Shaping an antibody Fv against a bacterial acylphosphatase

The target is a bacterial acylphosphatase, a small enzyme that hydrolyzes acyl phosphates. Its site is largely helical and sets leucines among charged side chains, with loop and strand residues at one edge.

Target sequence: MAERRCWFVSGRVQGVWFRECTRREAERLGGLTGWVKNLPDGRVQVLAEGATDRLDALRLFLGEGPDLAAVERVMEASPPTTAGLEGFRVTG

Starting Fv: VH: EVQLQQSGAELVKAGASVKLSCPASGLTITKHASHWVKQRPEQGLEWIGRIYGFSGDTKFDPKFQGKATITADTSSNTAYLQLSSLTSEDTAVYYCARDTYKGFKYWGQGTTLTVSS VL: DIQMTQSSSSFSVSLGDRVTITCKATEDINKFLAWYQQKPGSAPRLLISGASKLKTGVPSRFSGSGSGKDYTLSITSLQTEDVATYYCQQYRNGPLTFGGGTKLEIK

Here is the predicted structure of the unmutated complex.
Amino acid sequence: MAERRCWFVSGRVQGVWFRECTRREAERLGGLTGWVKNLPDGRVQVLAEGATDRLDALRLFLGEGPDLAAVERVMEASPPTTAGLEGFRVTG
Amino acid sequence: EVQLQQSGAELVKAGASVKLSCPASGLTITKHASHWVKQRPEQGLEWIGRIYGFSGDTKFDPKFQGKATITADTSSNTAYLQLSSLTSEDTAVYYCARDTYKGFKYWGQGTTLTVSS
Amino acid sequence: DIQMTQSSSSFSVSLGDRVTITCKATEDINKFLAWYQQKPGSAPRLLISGASKLKTGVPSRFSGSGSGKDYTLSITSLQTEDVATYYCQQYRNGPLTFGGGTKLEIK
């Protein structure tokens, strides 16, 4: 059963390949669509849609991040209501 | 540095319940998953189940449904395993482990449970 | 549920040997596979995740490979401290499952 989740990731998470590593991991997990982008305030925002088990696995990744990252917090928020998502991509 | 300091050995009568604890330092329970693993004497590893610290969601191997309960306390940074209706088959070492992604990187030292008749 | 089979329960080995331990899943696990080392009286130690990604502090003589259902752990020059039991574990889907273990014993 597919669901949609939105996360905000804070800490040292920009300029550390976070977005591209998130895109690669979502592709490796499979069955996920959505996007990842940097925010002006220094956070990273992730929107993902897929099966619960795949979303939980992606959430585990976000808590760790790539080697250069230092994730302080992952906060879940209500996902934006948008049209159907295609693929998983870096958007900002 | 990360430490998972499991509670001490337990000797418990058959039919009773026991609650094992796994407080951690150096890791925040809400960021990760906490897992419990059983190992009977000279036997292999059996996954019991896990709790996601970020959601409280649990999952168990079907063999432990109804036997095991896993909880987490964020204020004490502690995961718990409760085992009910103990039998001699429950005599084992119980490990807690933390999954920060890509495997169980951190393990407790194990708690020996002995179930007496 | 995904079952993991390690075809050999033990190997007799000599120091300096190249040792290969195999692990087979009942369905495709897409490299969501970890290897653990366990010595008597101690907790397991994570060696490899993602089928081939060696963890920090693990000697480079250890390596992992495989895809789909079939995976291997290799030790290229066995040392005395490598005498242990090795477990594979899939983490593709819950319930998570371990292989039965492969114990290395010195000849």

Heavy- and light-chain residues carry the prefixes H: and L:, and target residues have none. Numbering runs sequentially along each chain. All structures and binding changes here are computed, and none has been checked by experiment. Each mutant is made from and compared with the incumbent, the best design so far.

Problem: L:R92 in CDR-L3 hydrogen-bonds to the backbone of L29 and lies near the like-charged R54. What does L:R92K do?

Solution: The mutation is computed to be strongly unfavorable, with no reliable pose. Lysine keeps the charge, so arginine's reach and hydrogen-bonding geometry may be what matters.

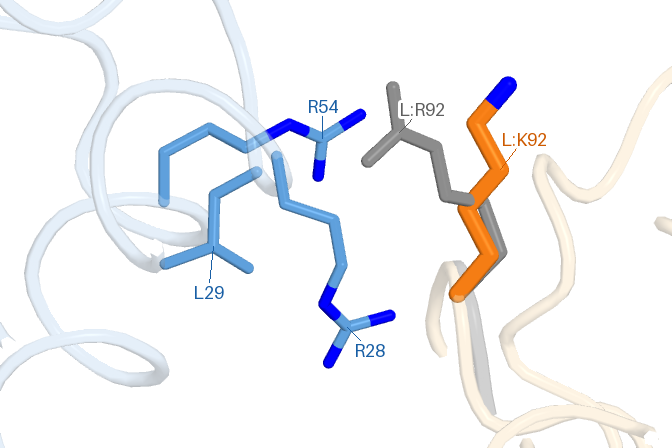
L:R92K near R28, L29 and R54, with the old side chain gray, the new one orange and target residues blue. Dashes in these pictures mark polar contacts in a single prediction; some don't hold up in repeat predictions, and the text doesn't count them.

Problem: L:K31 in CDR-L1 only grazes R28. How does the charge reversal L:K31E fare?

Solution: It is computed to be highly unfavorable, and the complex becomes uncertain. An acid near arginine might seem attractive, and the faint original contact does not explain the loss.

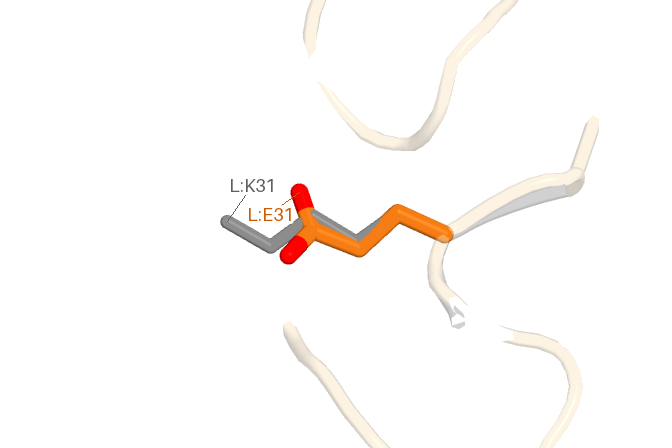
L:K31E, with no target residue close enough to draw.

Problem: H:F54 in CDR-H2 packs against R59 and L60. What follows from H:F54L?

Solution: A large unfavorable change is computed, without a dependable pose. Leucine is still hydrophobic, but probably lacks the broad face that an aromatic ring lays against these side chains.

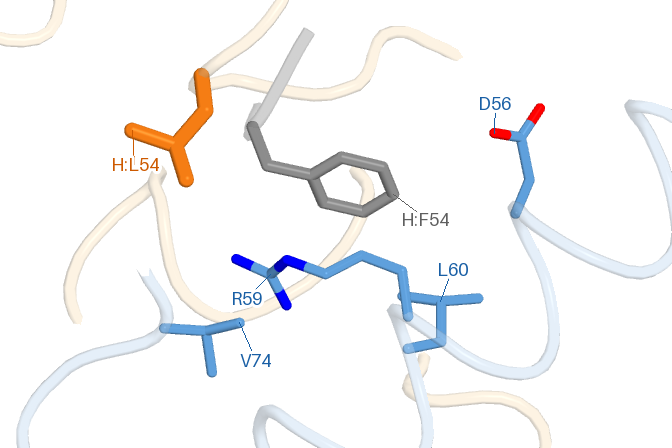
H:F54L beside D56, R59, L60 and V74.

Problem: H:K31 in CDR-H1 hydrogen-bonds to the backbone of V71. H:Y101 in CDR-H3 hydrogen-bonds to E25 and packs on E25, A57, L60 and F61. What about H:K31L with H:Y101H?

Solution: Together they are computed to be very unfavorable, leaving the placement unresolved. Leucine cannot make the lysine's hydrogen bond, but neither mutation can be singled out.

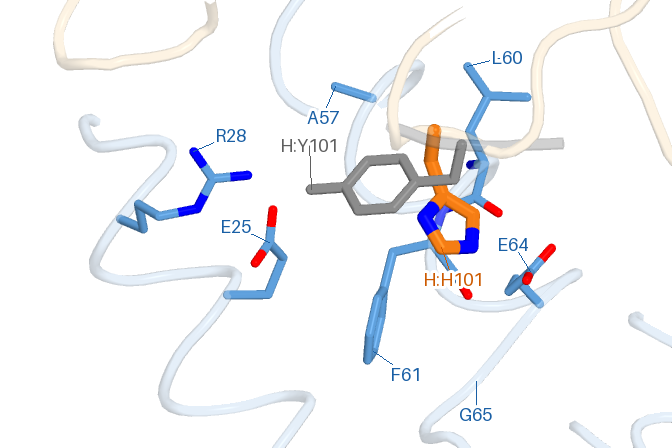
H:Y101H amid E25, R28, A57, L60, F61 and E64.

Problem: L:N93 in CDR-L3 hydrogen-bonds to R54. What happens when L:N93G accompanies H:K31Y, which replaces the lysine bonded to V71?

Solution: This mutant is computed to be strongly unfavorable and has no trustworthy pose. Both original hydrogen-bonding groups are gone, and either loss could matter.

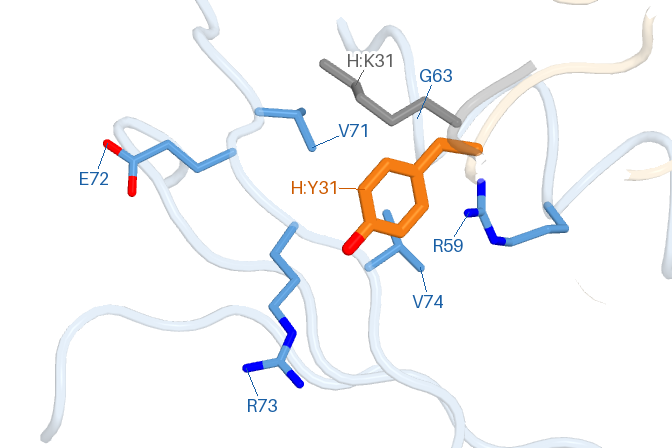
H:K31Y near R59, G63, V71 and E72.

Problem: H:D99 in CDR-H3 brushes L60, while H:Y101 spans E25 and the hydrophobic patch beside it. How do H:D99L and H:Y101M perform?

Solution: The pair is computed to be far less favorable, and its contacts cannot be assigned reliably. Extra hydrophobicity near L60 is apparently not enough.

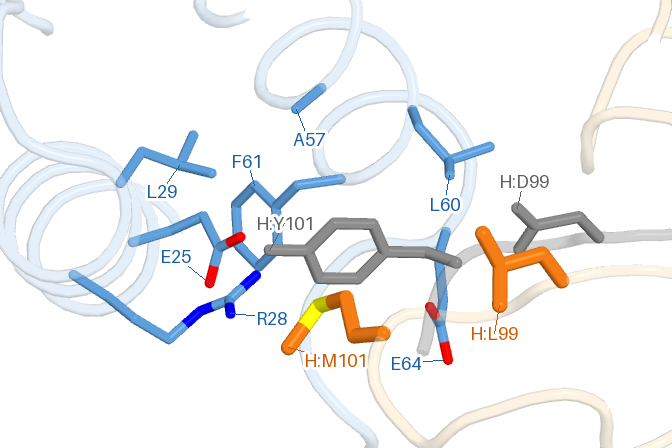
H:D99L and H:Y101M with E25, A57, L60, F61 and E64.

Problem: What comes of combining H:Y101L and L:R92K, replacing the residues that bond to E25 and the L29 backbone?

Solution: Again the change is computed to be highly unfavorable, with an uncertain pose. L:R92K does that alone, so this mutant says little about the leucine.

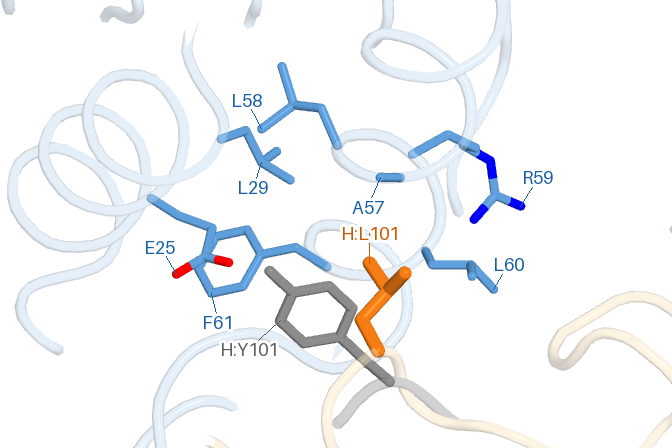
H:Y101L near E25, L29, A57, L60 and F61.

Problem: What does H:Y101L do by itself, in place of the tyrosine touching E25, A57, L60 and F61?

Solution: Even alone it is computed to be strongly unfavorable, and no convincing complex emerges. Leucine may take up room here without repaying it through a hydrogen bond to E25.

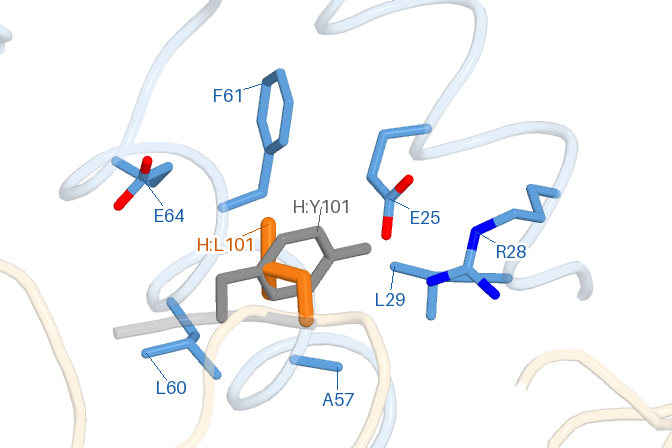
H:Y101L with E25, R28, A57, L60 and F61.

Problem: In CDR-H2, H:Y52 rests on D56 and L60, and H:F54 on R59 and L60. What is the effect of H:Y52F plus H:F54L?

Solution: The computed effect is large and unfavorable, with no settled pose. Since H:F54L suffices for such a loss, the value of the H:Y52 hydroxyl remains unknown.

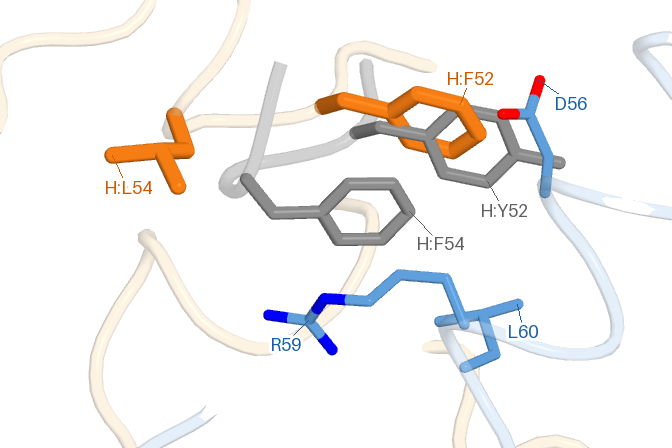
H:Y52F and H:F54L beside D56, R59 and L60.

Problem: H:Y101W and L:N93Q enlarge the residues that bond to E25 and R54, respectively. How does the interface respond?

Solution: The combination is computed to be very unfavorable, and the binder's position is in doubt. Tryptophan may crowd the helices or glutamine may misplace its amide, but these possibilities are not separated.

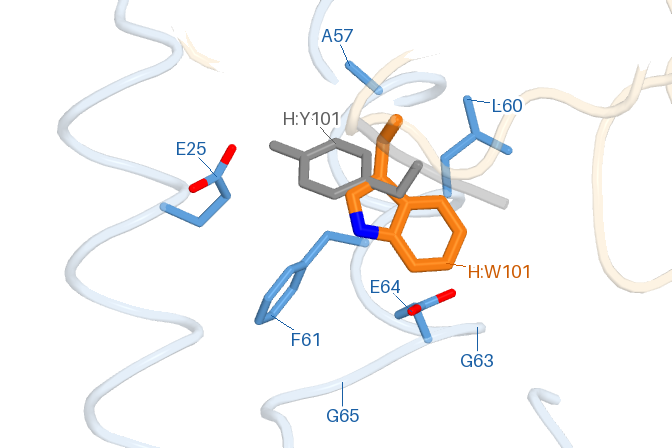
H:Y101W near E25, A57, L60, F61 and E64.

Problem: What happens with H:K31Y alone, at the lysine that reaches the V71 backbone?

Solution: It is computed to be strongly unfavorable, again without a reliable pose. A rigid ring probably cannot stand in for lysine's flexible reach. This mutation could also account for the earlier result with L:N93G.

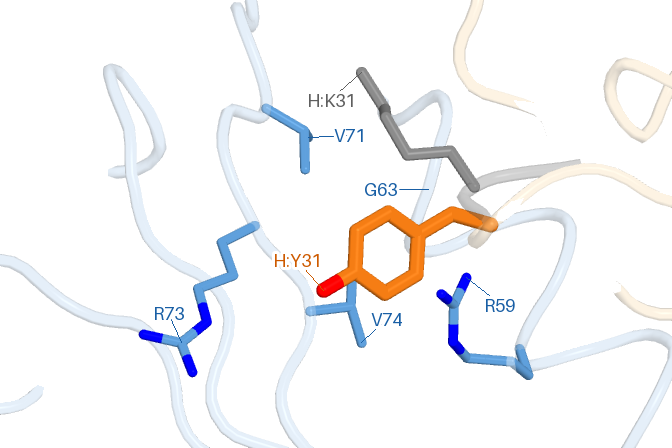
H:K31Y near R59, G63, V71, R73 and V74.

Problem: L:F32 in CDR-L1 packs on R28 and L29. What results from L:F32D with H:Y101S, which removes the ring lying against E25, A57, L60 and F61?

Solution: The change is computed to be roughly neutral, so the starting design remains the incumbent. H:S101 still packs on L60 and F61, and L:D32 forms a salt bridge with R28. Elsewhere, H:T100 now packs on E64, H:K102 hydrogen-bonds to the G65 backbone, and L:R92 to the R28 backbone. These gains may offset the lost aromatic packing.

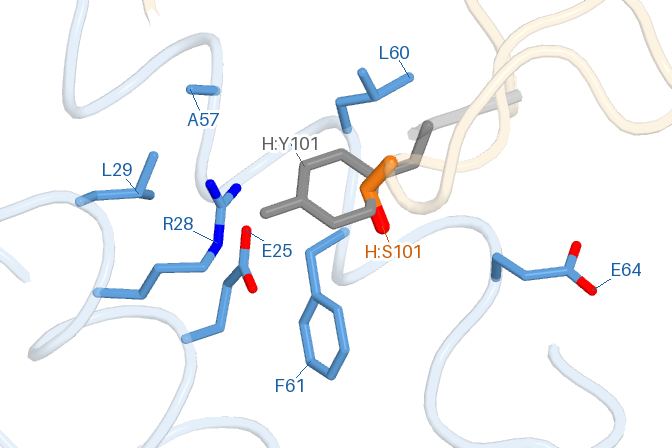
H:Y101S with E25, A57, L60, F61 and E64.

Problem: H:D99 makes only glancing contact with L60. What does H:D99R bring?

Solution: It is computed to be unfavorable, though less severely than the earlier losses. The binder adopts a different pose, in which the arginine merely skims E64. The longer, oppositely charged side chain may disturb CDR-H3.

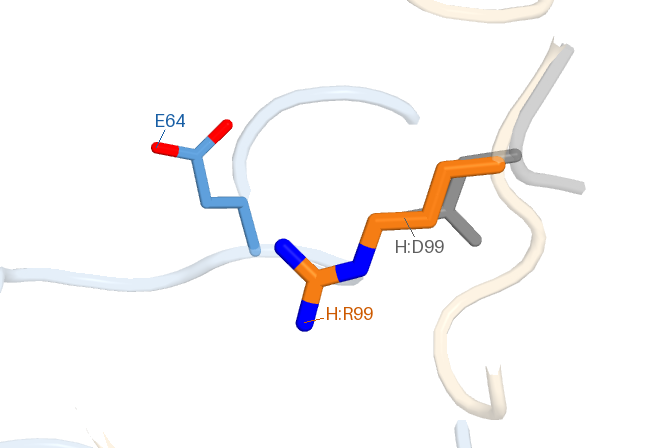
H:D99R near E64, with the old binder laid onto the new pose.

Problem: H:Y101G removes the whole side chain that bonds to E25 and packs on A57, L60 and F61. What is the result?

Solution: This mutation is computed to be favorable, and the mutant becomes the incumbent. The glycine only brushes R28 and L60, but H:T100 gains packing on E64 and H:K102 a hydrogen bond to the G65 backbone. The serine-containing mutant shows the same gains, suggesting that a small residue lets CDR-H3 settle against the target. Tyrosine may pay for its bulk through its bond to E25, whereas the other sizable residues tried apparently do not, though only leucine is tested alone.

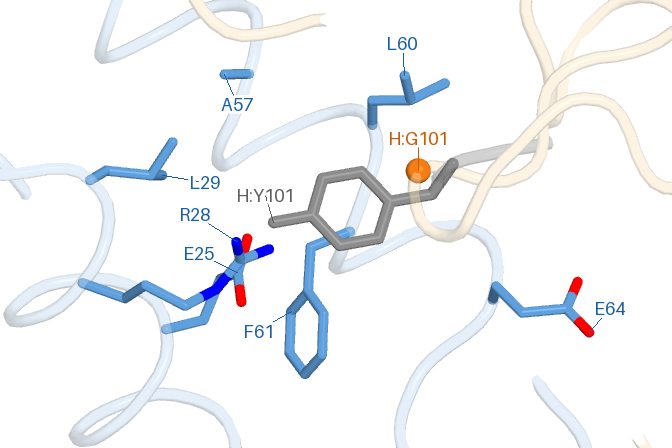
H:Y101G with E25, R28, L60, F61 and E64.

Problem: With H:Y101G in place, H:K31 still bonds to the V71 backbone. How does H:K31T fare?

Solution: The computed change is strongly unfavorable, and the pose is no longer dependable. Threonine is polar but probably too short. Along with the leucine and tyrosine mutants, this points to a need for lysine's long, amine-tipped chain.

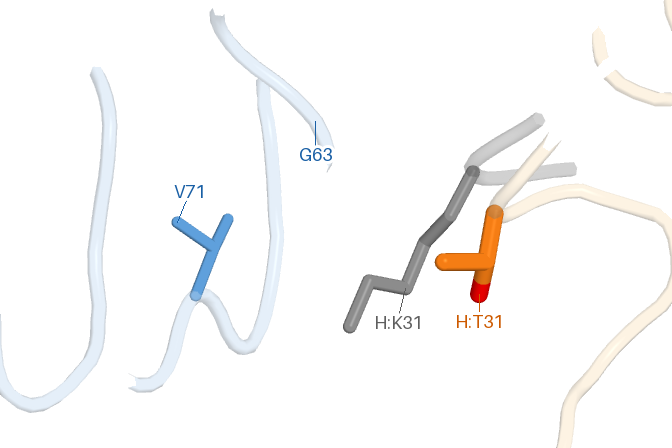
H:K31T near G63 and V71.

Problem: H:F54 lies on R59 and L60, and L:F32 on R28 and L29. What do H:F54W and L:F32Y do together?

Solution: The pair is computed to be favorable, and both mutations join the incumbent. H:W54 keeps the packing on R59 and L60. L:Y32 retains its packing and adds hydrogen bonds to E25 and the L29 backbone. The backbones of H:K31 and L:K31 also gain hydrogen bonds to R59 and R28, respectively. A broader ring and an added hydroxyl could both help, with the tyrosine supplying the partner E25 lost to H:Y101G, but the credit cannot be divided.

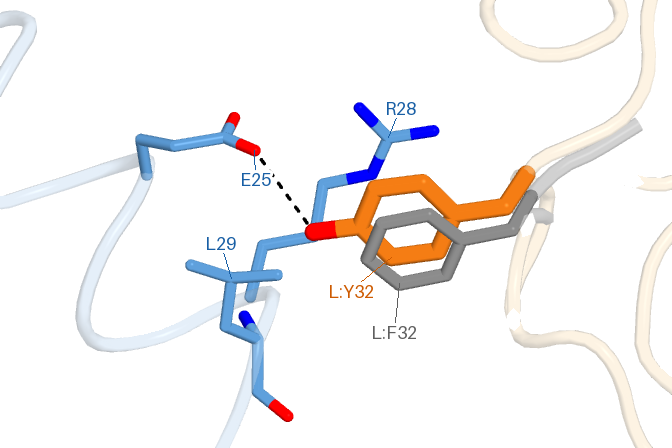
L:F32Y with E25, R28 and L29.

Problem: L:G50 in CDR-L2 sits at the fringe of R28. What does L:G50Q change?

Solution: It is computed to be favorable and is carried forward. The glutamine also only grazes R28, and the bond from the L:K31 backbone to R28 disappears, so the contacts do not explain the gain.

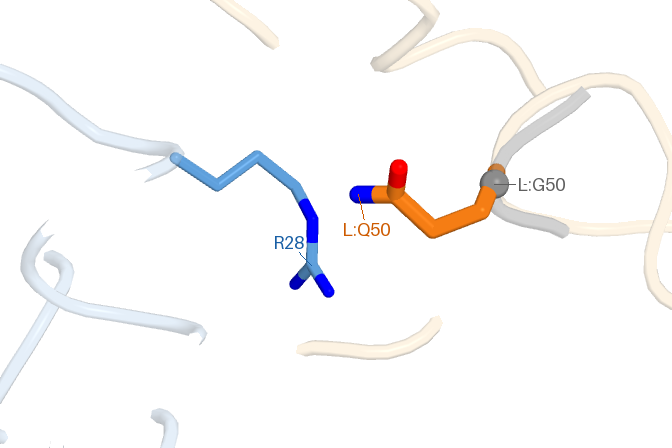
L:G50Q beside R28.

The best design overall carries H:F54W, H:Y101G, L:F32Y and L:G50Q. It is computed to be far more favorable than the start, with a confidently modelled interface.

Final Fv: VH: EVQLQQSGAELVKAGASVKLSCPASGLTITKHASHWVKQRPEQGLEWIGRIYGWSGDTKFDPKFQGKATITADTSSNTAYLQLSSLTSEDTAVYYCARDTGKGFKYWGQGTTLTVSS VL: DIQMTQSSSSFSVSLGDRVTITCKATEDINKYLAWYQQKPGSAPRLLISQASKLKTGVPSRFSGSGSGKDYTLSITSLQTEDVATYYCQQYRNGPLTFGGGTKLEIK

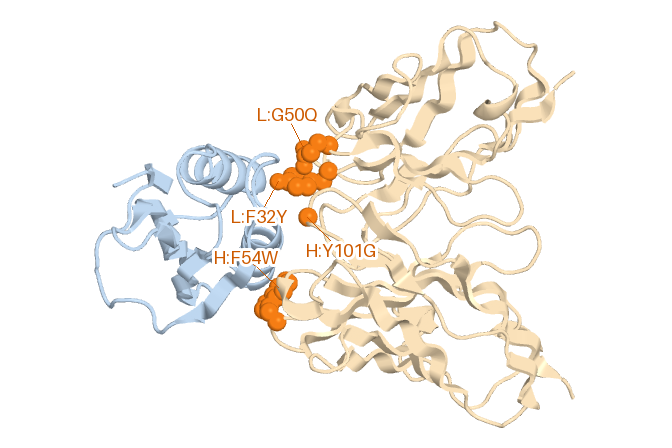
The final complex, with the target pale blue, the binder pale orange and the mutated side chains as orange spheres.

On this target, the predictions favor aromatic cover for both arginine-leucine pairs: H:W54 on R59 and L60, and L:Y32 on R28 and L29, with its hydroxyl reaching E25. They favor long, basic side chains that bond to the target's backbone, namely H:K31 at V71 and L:R92 at L29. In CDR-H3 they favor glycine at H:101, with H:T100 against E64 and H:K102 bonding to G65 and, in the final model, forming a salt bridge with D67.

Supporting contacts in that model include H:Y52 packing on D56 and hydrogen bonds from H:H32 to E64, L:N30 to the R28 backbone and L:N93 to R54, none tested by a lone mutation. Glutamine is preferred to glycine at L:50 for no evident reason.

The predictions disfavor replacing H:K31, exchanging L:R92 for lysine, putting leucine at H:54 or H:101, and reversing the charge at L:K31 or H:D99, however slight the contacts of those last two appear.